# Nanobody substitutions against an XRE family transcriptional regulator

The target is an XRE family transcriptional regulator from Pseudobdellovibrionaceae, or possibly one domain of it. The site is a patchwork of helices and loops, where hydrophobic side chains lie beside polar and acidic ones. The structures and binding outcomes described here all come from computation, not measurement.

Target sequence: MTTARNKRPKYGLRQLEKDFGPLTFARLLESHRLAEDLTQSQLAKKLRISRQKLNDFEHGRRFPSLRMAADFAEALGEHAPTWVSVVIEEMLRREDLDFRVTLAG

Starting nanobody (VHH): QVQLVESGGGLVQAGGSLRLSCAASRRTSPFLTMAWFRQAPGKEREFVAKIIIYNGITTYGDSVKGRFTISRDNAEYLVYLQMDSLKPEDTAVYYCAAVHGFRASNSESTYSYWGQGTQVTVSS

Co-folded model of the target and the binder:
Amino acid sequence: MTTARNKRPKYGLRQLEKDFGPLTFARLLESHRLAEDLTQSQLAKKLRISRQKLNDFEHGRRFPSLRMAADFAEALGEHAPTWVSVVIEEMLRREDLDFRVTLAG
Amino acid sequence: QVQLVESGGGLVQAGGSLRLSCAASRRTSPFLTMAWFRQAPGKEREFVAKIIIYNGITTYGDSVKGRFTISRDNAEYLVYLQMDSLKPEDTAVYYCAAVHGFRASNSESTYSYWGQGTQVTVSS
Repeated sequence: MTTARNKRPKYGLRQLEKDFGPLTFARLLESHRLAEDLTQSQLAKKLRISRQKLNDFEHGRRFPSLRMAADFAEALGEHAPTWVSVVIEEMLRREDLDFRVTLAG
Repeated sequence: QVQLVESGGGLVQAGGSLRLSCAASRRTSPFLTMAWFRQAPGKEREFVAKIIIYNGITTYGDSVKGRFTISRDNAEYLVYLQMDSLKPEDTAVYYCAAVHGFRASNSESTYSYWGQGTQVTVSS
């Protein structure tokens, strides 16, 4: 299925991935934690999970459901639709599908 | 460290337009939320608009919705605020702000990095 990507610059997303690699759920968690100057234990407490489970997420050993991605984003004051779209694109990449998710709205 | 520099402020007649620019340092992660805030004399700082750099999603304050447009350019870390149909009530110092992550909140306390501000004056 080809989805129109009106008004979204190809340069922005593709250049970001070229310079920094594709964004993943693990990177979302680590980026938030480091930006808030939190330890893994402190972030895990905020998310009501064990530090080991958070470490697994941050190292890509564990992968979230879409619900979990939304719930984590909300708990952290992050934009849940964007977090969900990142997880969906990561799921697609794991299946060798090169599709992009566009948020309606 | 993100360093922010605003430009484009000035004096304009009511009904006119201005475009503000904010340049951010290229040494930071592309995972920023960038915003414009404004402060009129004797008032608290007010949220104007924000953009999630990663996907271009925007949010506007109620007082500017439909008149102001926040955007980013291809060189990244450069954000614009196009201000149309300006009113005397839009007179303020406009500040560029940034934070790492994809923030949902419009509160100024969310933002870690701030520019020095640029004056916008709208005459009647």

Residues are numbered sequentially along each chain, not by an antibody scheme. Every substitution is in the binder, and each mutant is built on and compared with the running best, initially the starting nanobody.

## Tyr54Phe, Arg103Gly and Ser105Pro

Tyr54 in CDR2 packs against target Leu13, Leu23 and Val86. In CDR3, Arg103 forms salt bridges with target Glu36 and Glu78, while Ser105 grazes target Gly77. This mutant is predicted to be a far worse binder than the running best. It cannot be placed reliably on the target. Losing a hydroxyl, losing a charge or altering the loop's flexibility could each be responsible.

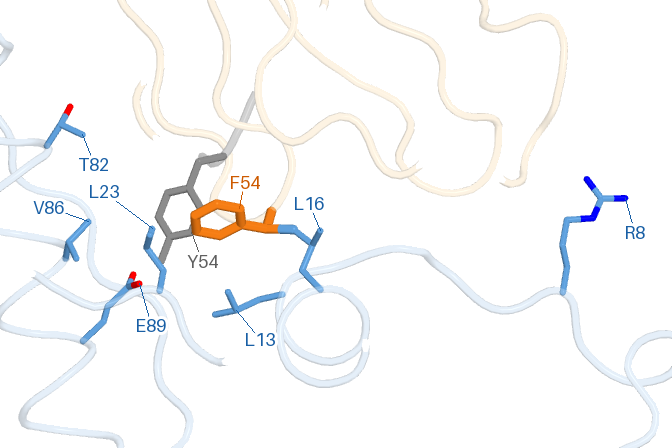
Tyr54Phe near target Leu13, Leu23 and Val86, with the old side chain gray, the new one orange and target residues blue. The close-ups each come from a single predicted structure, whose polar contacts are dashed; the discussion ignores those that don't recur across predictions.

## Phe102Leu

Phe102 in CDR3 rests against target Leu23, Leu28 and Thr82, and its backbone hydrogen-bonds to target Glu78 and His79. Phe102Leu is flagged as probably looser than the running best. Leucine keeps the hydrogen bonds, but the pose shifts and it trades target Leu23 for Trp83. A flat aromatic ring may fill this hydrophobic space better than a smaller, branched chain.

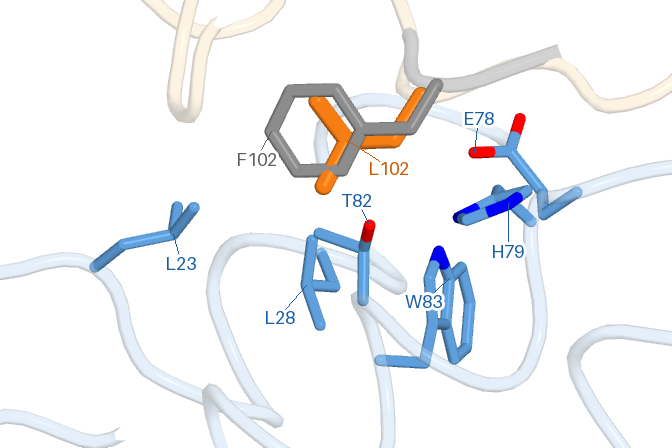
Phe102Leu among target Leu23, Leu28, Thr82 and Trp83.

## Tyr54Arg

Arginine replaces the CDR2 ring that lies on target Leu13, Leu23 and Val86. In the model, this mutant seems to bind far less strongly than the running best. No dependable pose emerges, plausibly because a charged group is costly to bury against hydrocarbon side chains.

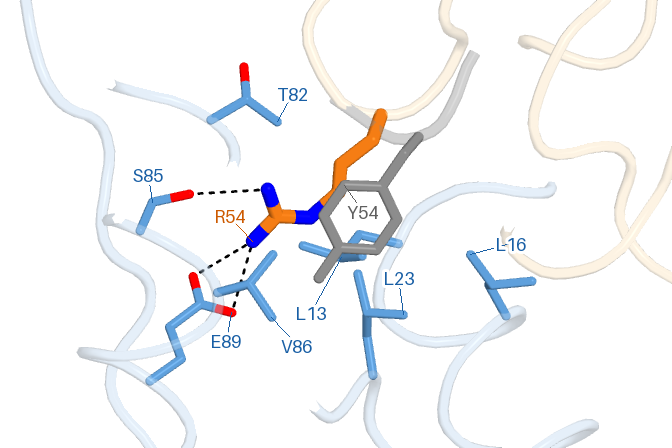
Tyr54Arg near target Leu13, Leu23 and Val86.

## Thr28Gln

Thr28 in CDR1 only brushes target Phe20. Thr28Gln is expected to make little difference to binding. Glutamine's contact is just as faint, although binder Ser29 now packs against that phenylalanine. The position appears peripheral, and the substitution is not kept.

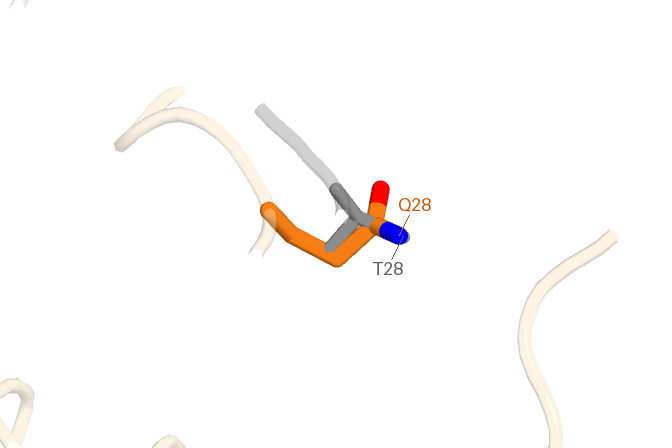
Thr28Gln, with no target residue close enough to be drawn.

## Tyr54Ala, Gly101Pro and Phe102Ile

Tyr54 covers target Leu13, Leu23 and Val86. In CDR3, Gly101 skims target Glu78, and Phe102 contacts target Leu23, Leu28 and Thr82. The predicted binding of this mutant is much weaker than that of the running best. Its position on the target is uncertain. Both rings are gone, and proline may distort the neighboring hydrogen-bonded backbone, but these effects cannot be separated.

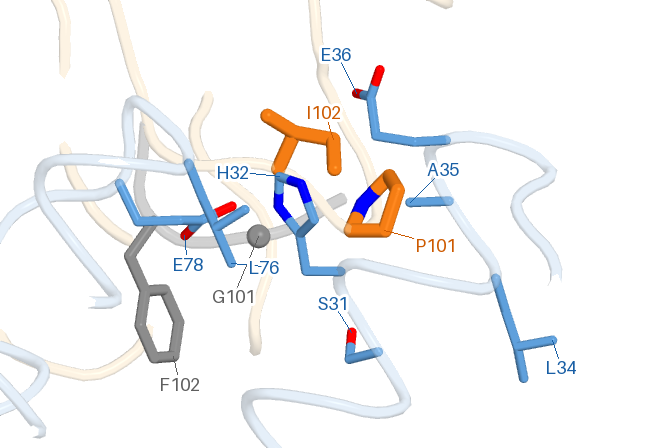
Phe102Ile and Gly101Pro, laid onto the earlier design's pose, near target His32, Ala35 and Glu78.

## Arg103Asn

Asparagine replaces the CDR3 arginine that pairs with target Glu36 and Glu78. The computed effect on binding is roughly neutral. Asn103 makes only glancing contact with target Gly77 and Glu78, while binder Arg72 gains a hydrogen bond to the backbone of target Tyr11. The salt bridges may be worth little because water competes for the charges, or the new bond may offset their loss. Arg103 stays.

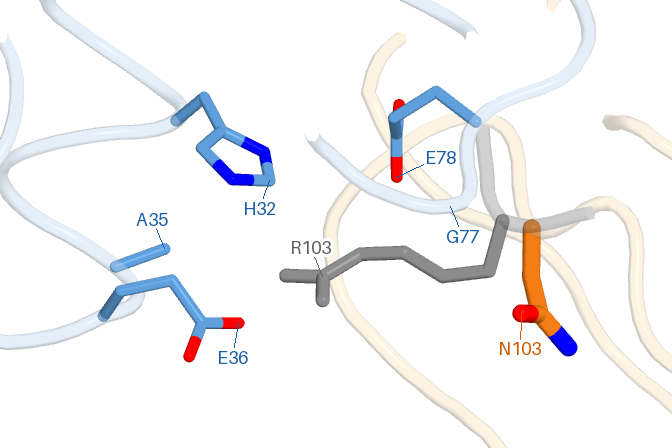
Arg103Asn near target Glu36, Gly77 and Glu78.

## Ile52Val, Arg103Ser and Ala104His

Ile52 in CDR2 leans on target His79. In CDR3, Arg103 pairs with target Glu36 and Glu78, and Ala104 shares a backbone hydrogen bond with target Gly77. The mutant is modelled as a far worse binder than the running best, with no trustworthy pose. Since Arg103Asn is tolerated, lost charge alone is an unlikely explanation. Reduced packing at position 52 or crowding at 104 could contribute.

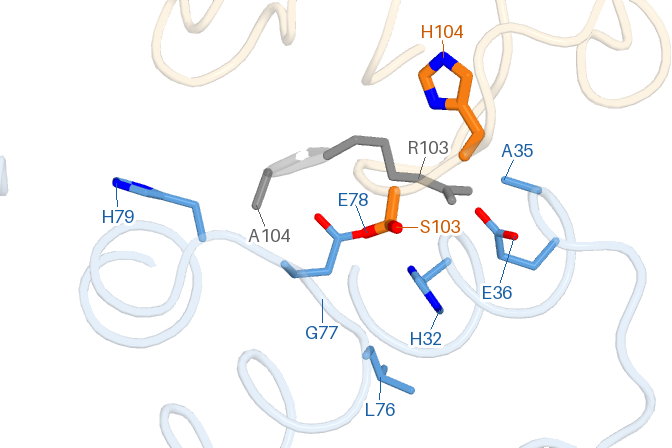
Arg103Ser and Ala104His near target Glu36, Gly77, Glu78 and His79.

## Tyr54Ser

Serine takes the place of the CDR2 tyrosine on target Leu13, Leu23 and Val86. Tyr54Ser is flagged as probably much looser than the running best. The model finds no convincing complex. Serine retains a hydroxyl but is likely too small and polar to cover this patch.

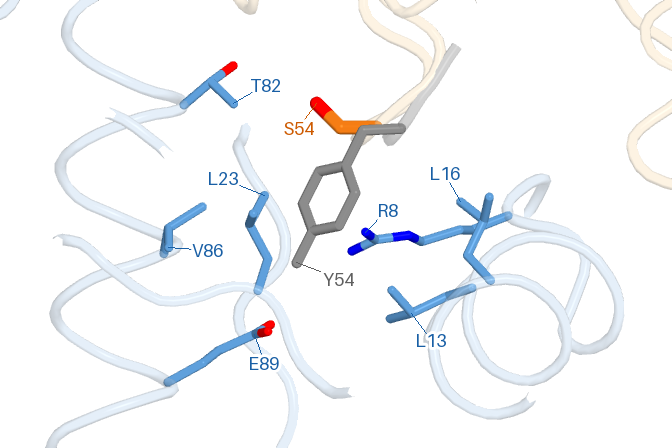
Tyr54Ser, laid onto the earlier design's pose, near target Leu13, Leu23 and Val86.

## Pro30Ser

Pro30 in CDR1 sits against target Leu16 and Phe20. The Pro30Ser mutant seems, by prediction, to bind more strongly than the running best, and takes its place. Ser30 scarcely reaches target Ser31, and binder Asn74 loses its packing on target Tyr11. The contacts do not explain the gain, though removing proline's backbone restraint may let CDR1 settle differently.

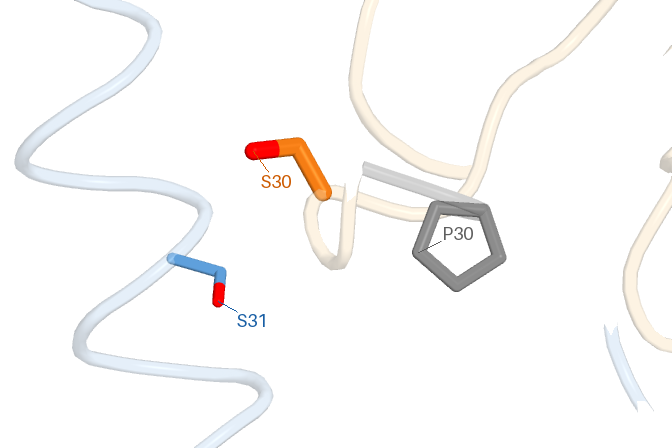
Pro30Ser near target Ser31, with the old binder laid onto the new pose.

## Ser29Asn, Ser30Asp and Phe102Tyr

In CDR1, Ser29 lightly touches target Leu16 and Arg27, and Ser30 grazes target Ser31. Phe102 in CDR3 lies against target Leu23, Leu28 and Thr82. Together, these substitutions are predicted to impair binding severely. No reliable pose remains. The new charge in CDR1 and the hydroxyl in CDR3 are both possible causes.

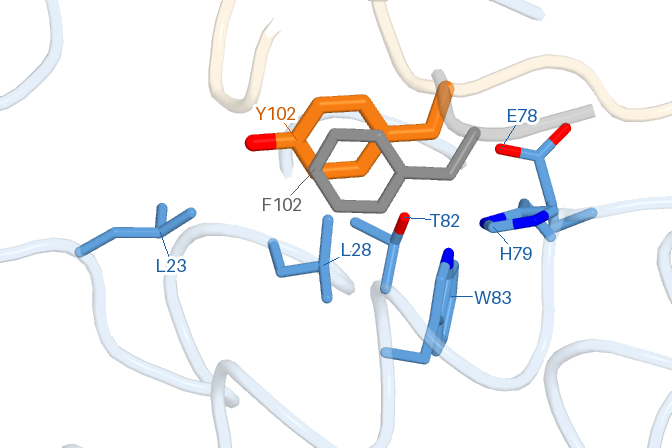
Phe102Tyr near target Leu23, Leu28, Thr82 and Trp83.

## Phe102Tyr

This mutant adds only a hydroxyl to the CDR3 ring contacting target Leu23, Leu28 and Thr82. Its computed binding is far weaker than that of the running best, again without a credible pose. The hydroxyl may lack room or a hydrogen-bond partner in these largely hydrophobic surroundings. This substitution could account for the previous result by itself.

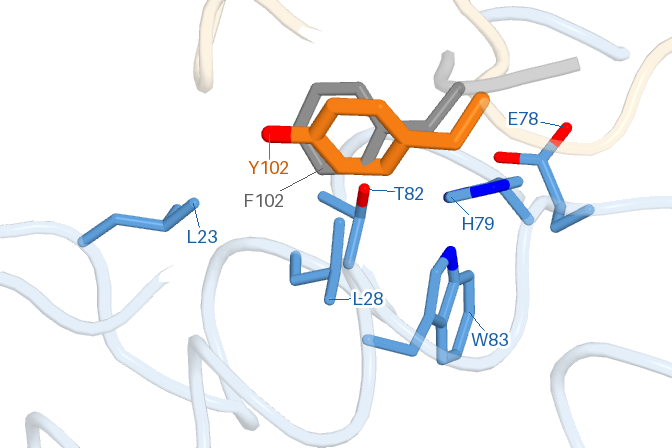
Phe102Tyr, laid onto the earlier design's pose, near target Leu23, Leu28 and Thr82.

## Phe31Gln, Ile57Trp and Thr110Ser

In the running best, Phe31 in CDR1 packs against target Leu13 and Leu23, and Ile57 in CDR2 against target His79. Thr110 in CDR3 has no lasting target contact. The predicted effect on binding is favorable, and all three substitutions are carried forward.

Gln31 packs against target Leu23 and Leu28, and hydrogen-bonds to the Leu28 backbone and target Ser31. Trp57 spans target His79 and Leu103, Ser110 stays off the interface, and binder His100 gains contact with target Ser31. An amide that satisfies polar groups and a ring that covers more surface are both plausible benefits, but neither is isolated.

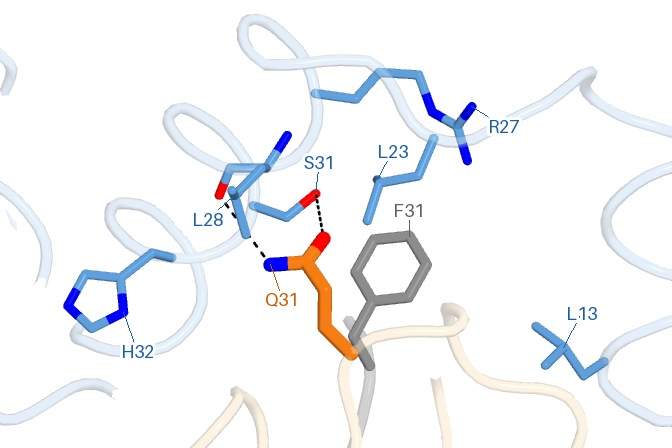
Phe31Gln near target Leu13, Leu23, Leu28 and Ser31.

## Ser30His, Ile53Leu and Phe102Tyr

Ser30 in CDR1 now skims target Leu13, Leu16 and Leu23, and Ile53 in CDR2 brushes target Leu13. Phe102 still contacts target Leu23, Leu28 and Thr82. This mutant is predicted to be a worse binder than the running best.

His30 packs against those target leucines that serine only skimmed, but Leu53 has no stable contact, and binder His100 loses target Ser31. Tyr102 holds a pose this time, keeping its backbone hydrogen bonds but losing target Leu23. Its earlier result makes it the likeliest cause, and it could mask a benefit from histidine.

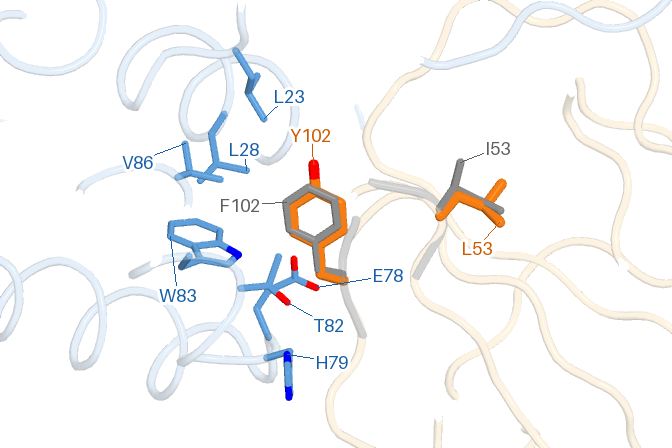
Phe102Tyr and Ile53Leu near target Leu23, Leu28, Thr82 and Val86.

## Ser30Tyr

Tyrosine replaces the CDR1 serine that makes only faint contact with target Leu13, Leu16 and Leu23. Ser30Tyr is flagged as probably tighter than the running best, and is adopted. Tyr30 packs against target Leu13, Leu16, Glu17, Pro22, Leu23 and Arg27, and hydrogen-bonds to Arg27 and the backbone of target Gly21. It likely fills a hydrophobic space that serine leaves open while finding polar partners at the rim.

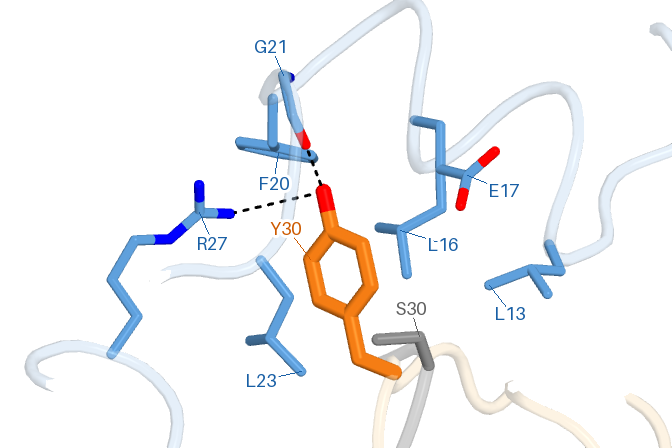
Ser30Tyr among target Leu13, Leu16, Gly21, Leu23 and Arg27.

## Trp57Glu

Trp57 in CDR2 now lies across target His79, Pro81 and Leu103. The modelled Trp57Glu mutant seems to bind far less strongly than the running best. It has no well-defined pose. Glutamate probably cannot replace the broad nonpolar contact, and it brings a charge to a surface served by isoleucine or tryptophan.

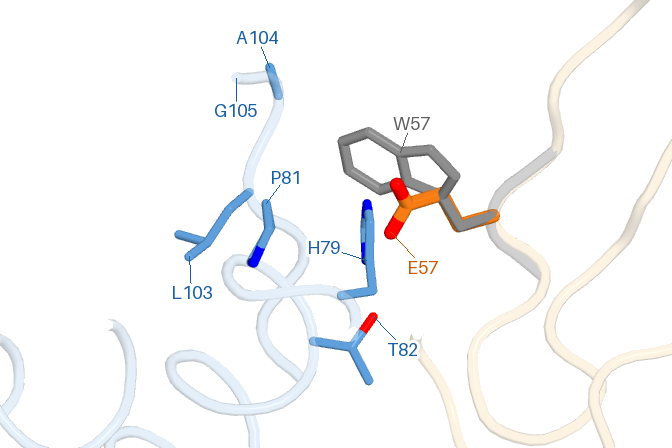
Trp57Glu, laid onto the earlier design's pose, near target His79, Pro81 and Leu103.

## Ile52His

Ile52 in CDR2 packs against target His79. Ile52His is expected to impair binding. Histidine keeps that contact and adds a hydrogen bond to target Thr82. Elsewhere, binder Tyr54 gains packing on target Leu13, while binder Tyr30 loses its packing on target Arg27. The new bond may not repay the cost of burying a polar ring and disturbing the fit.

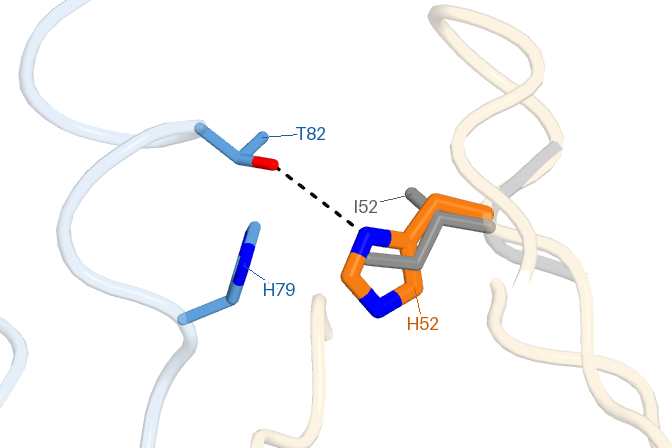
Ile52His beside target His79 and Thr82.

## Tyr54Leu

In the running best, Tyr54 in CDR2 rests on target Leu23 and Val86 and hydrogen-bonds to target Glu89. The predicted binding of Tyr54Leu is on par with that of the running best, which is retained. Leucine gives up those contacts and packs against target Leu13. Set beside arginine and serine, this suggests that hydrophobic bulk matters more than the ring or hydroxyl, although those mutants had an earlier background.

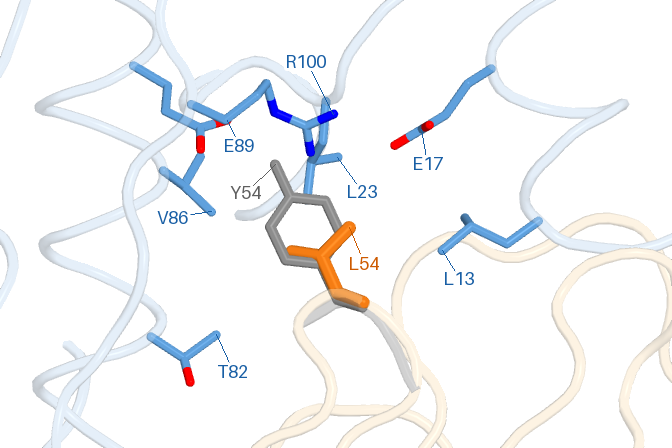
Tyr54Leu near target Leu13, Leu23, Val86 and Glu89.

## The best design and what the target wants

The best design carries Pro30Tyr (by way of serine), Phe31Gln, Ile57Trp and Thr110Ser. It is predicted to bind far better than the starting nanobody, and its interface is modelled with confidence.

Final sequence: QVQLVESGGGLVQAGGSLRLSCAASRRTSYQLTMAWFRQAPGKEREFVAKIIIYNGWTTYGDSVKGRFTISRDNAEYLVYLQMDSLKPEDTAVYYCAAVHGFRASNSESSYSYWGQGTQVTVSS

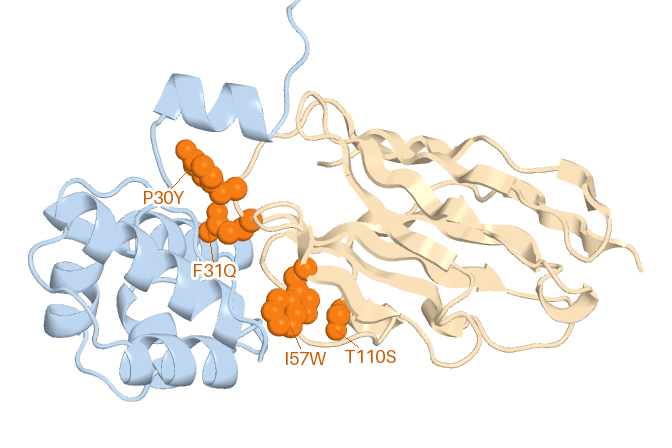
The final complex, with the target pale blue, the binder pale orange and side chains that differ from the start as orange spheres.

The predictions favor substantial side chains on the target's hydrophobic surface, with polar groups where they have partners. Binder position 102 prefers phenylalanine against target Leu23, Leu28, Thr82 and Trp83. Position 30 favors tyrosine, which combines packing on the target's leucines with hydrogen bonds. Position 54 appears to need a sizeable hydrophobic residue, such as tyrosine or leucine, and position 52 prefers isoleucine to histidine. Gln31 and Trp57 are worth keeping, though their gain comes jointly with Ser110.

The modelled interface also includes backbone hydrogen bonds from binder Phe102 and Ala104 to target Gly77 through His79. Binder framework residues Asn74 through Tyr77 meet the target's Lys10 to Arg14 stretch, but their contribution is untested. Binder positions 28 and 103 tolerate glutamine and asparagine, respectively.

The predictions disfavor leucine or tyrosine at binder position 102, arginine or serine at 54, and glutamate at 57. They also caution against trading a well-packed hydrophobic side chain for a polar one merely to gain a hydrogen bond.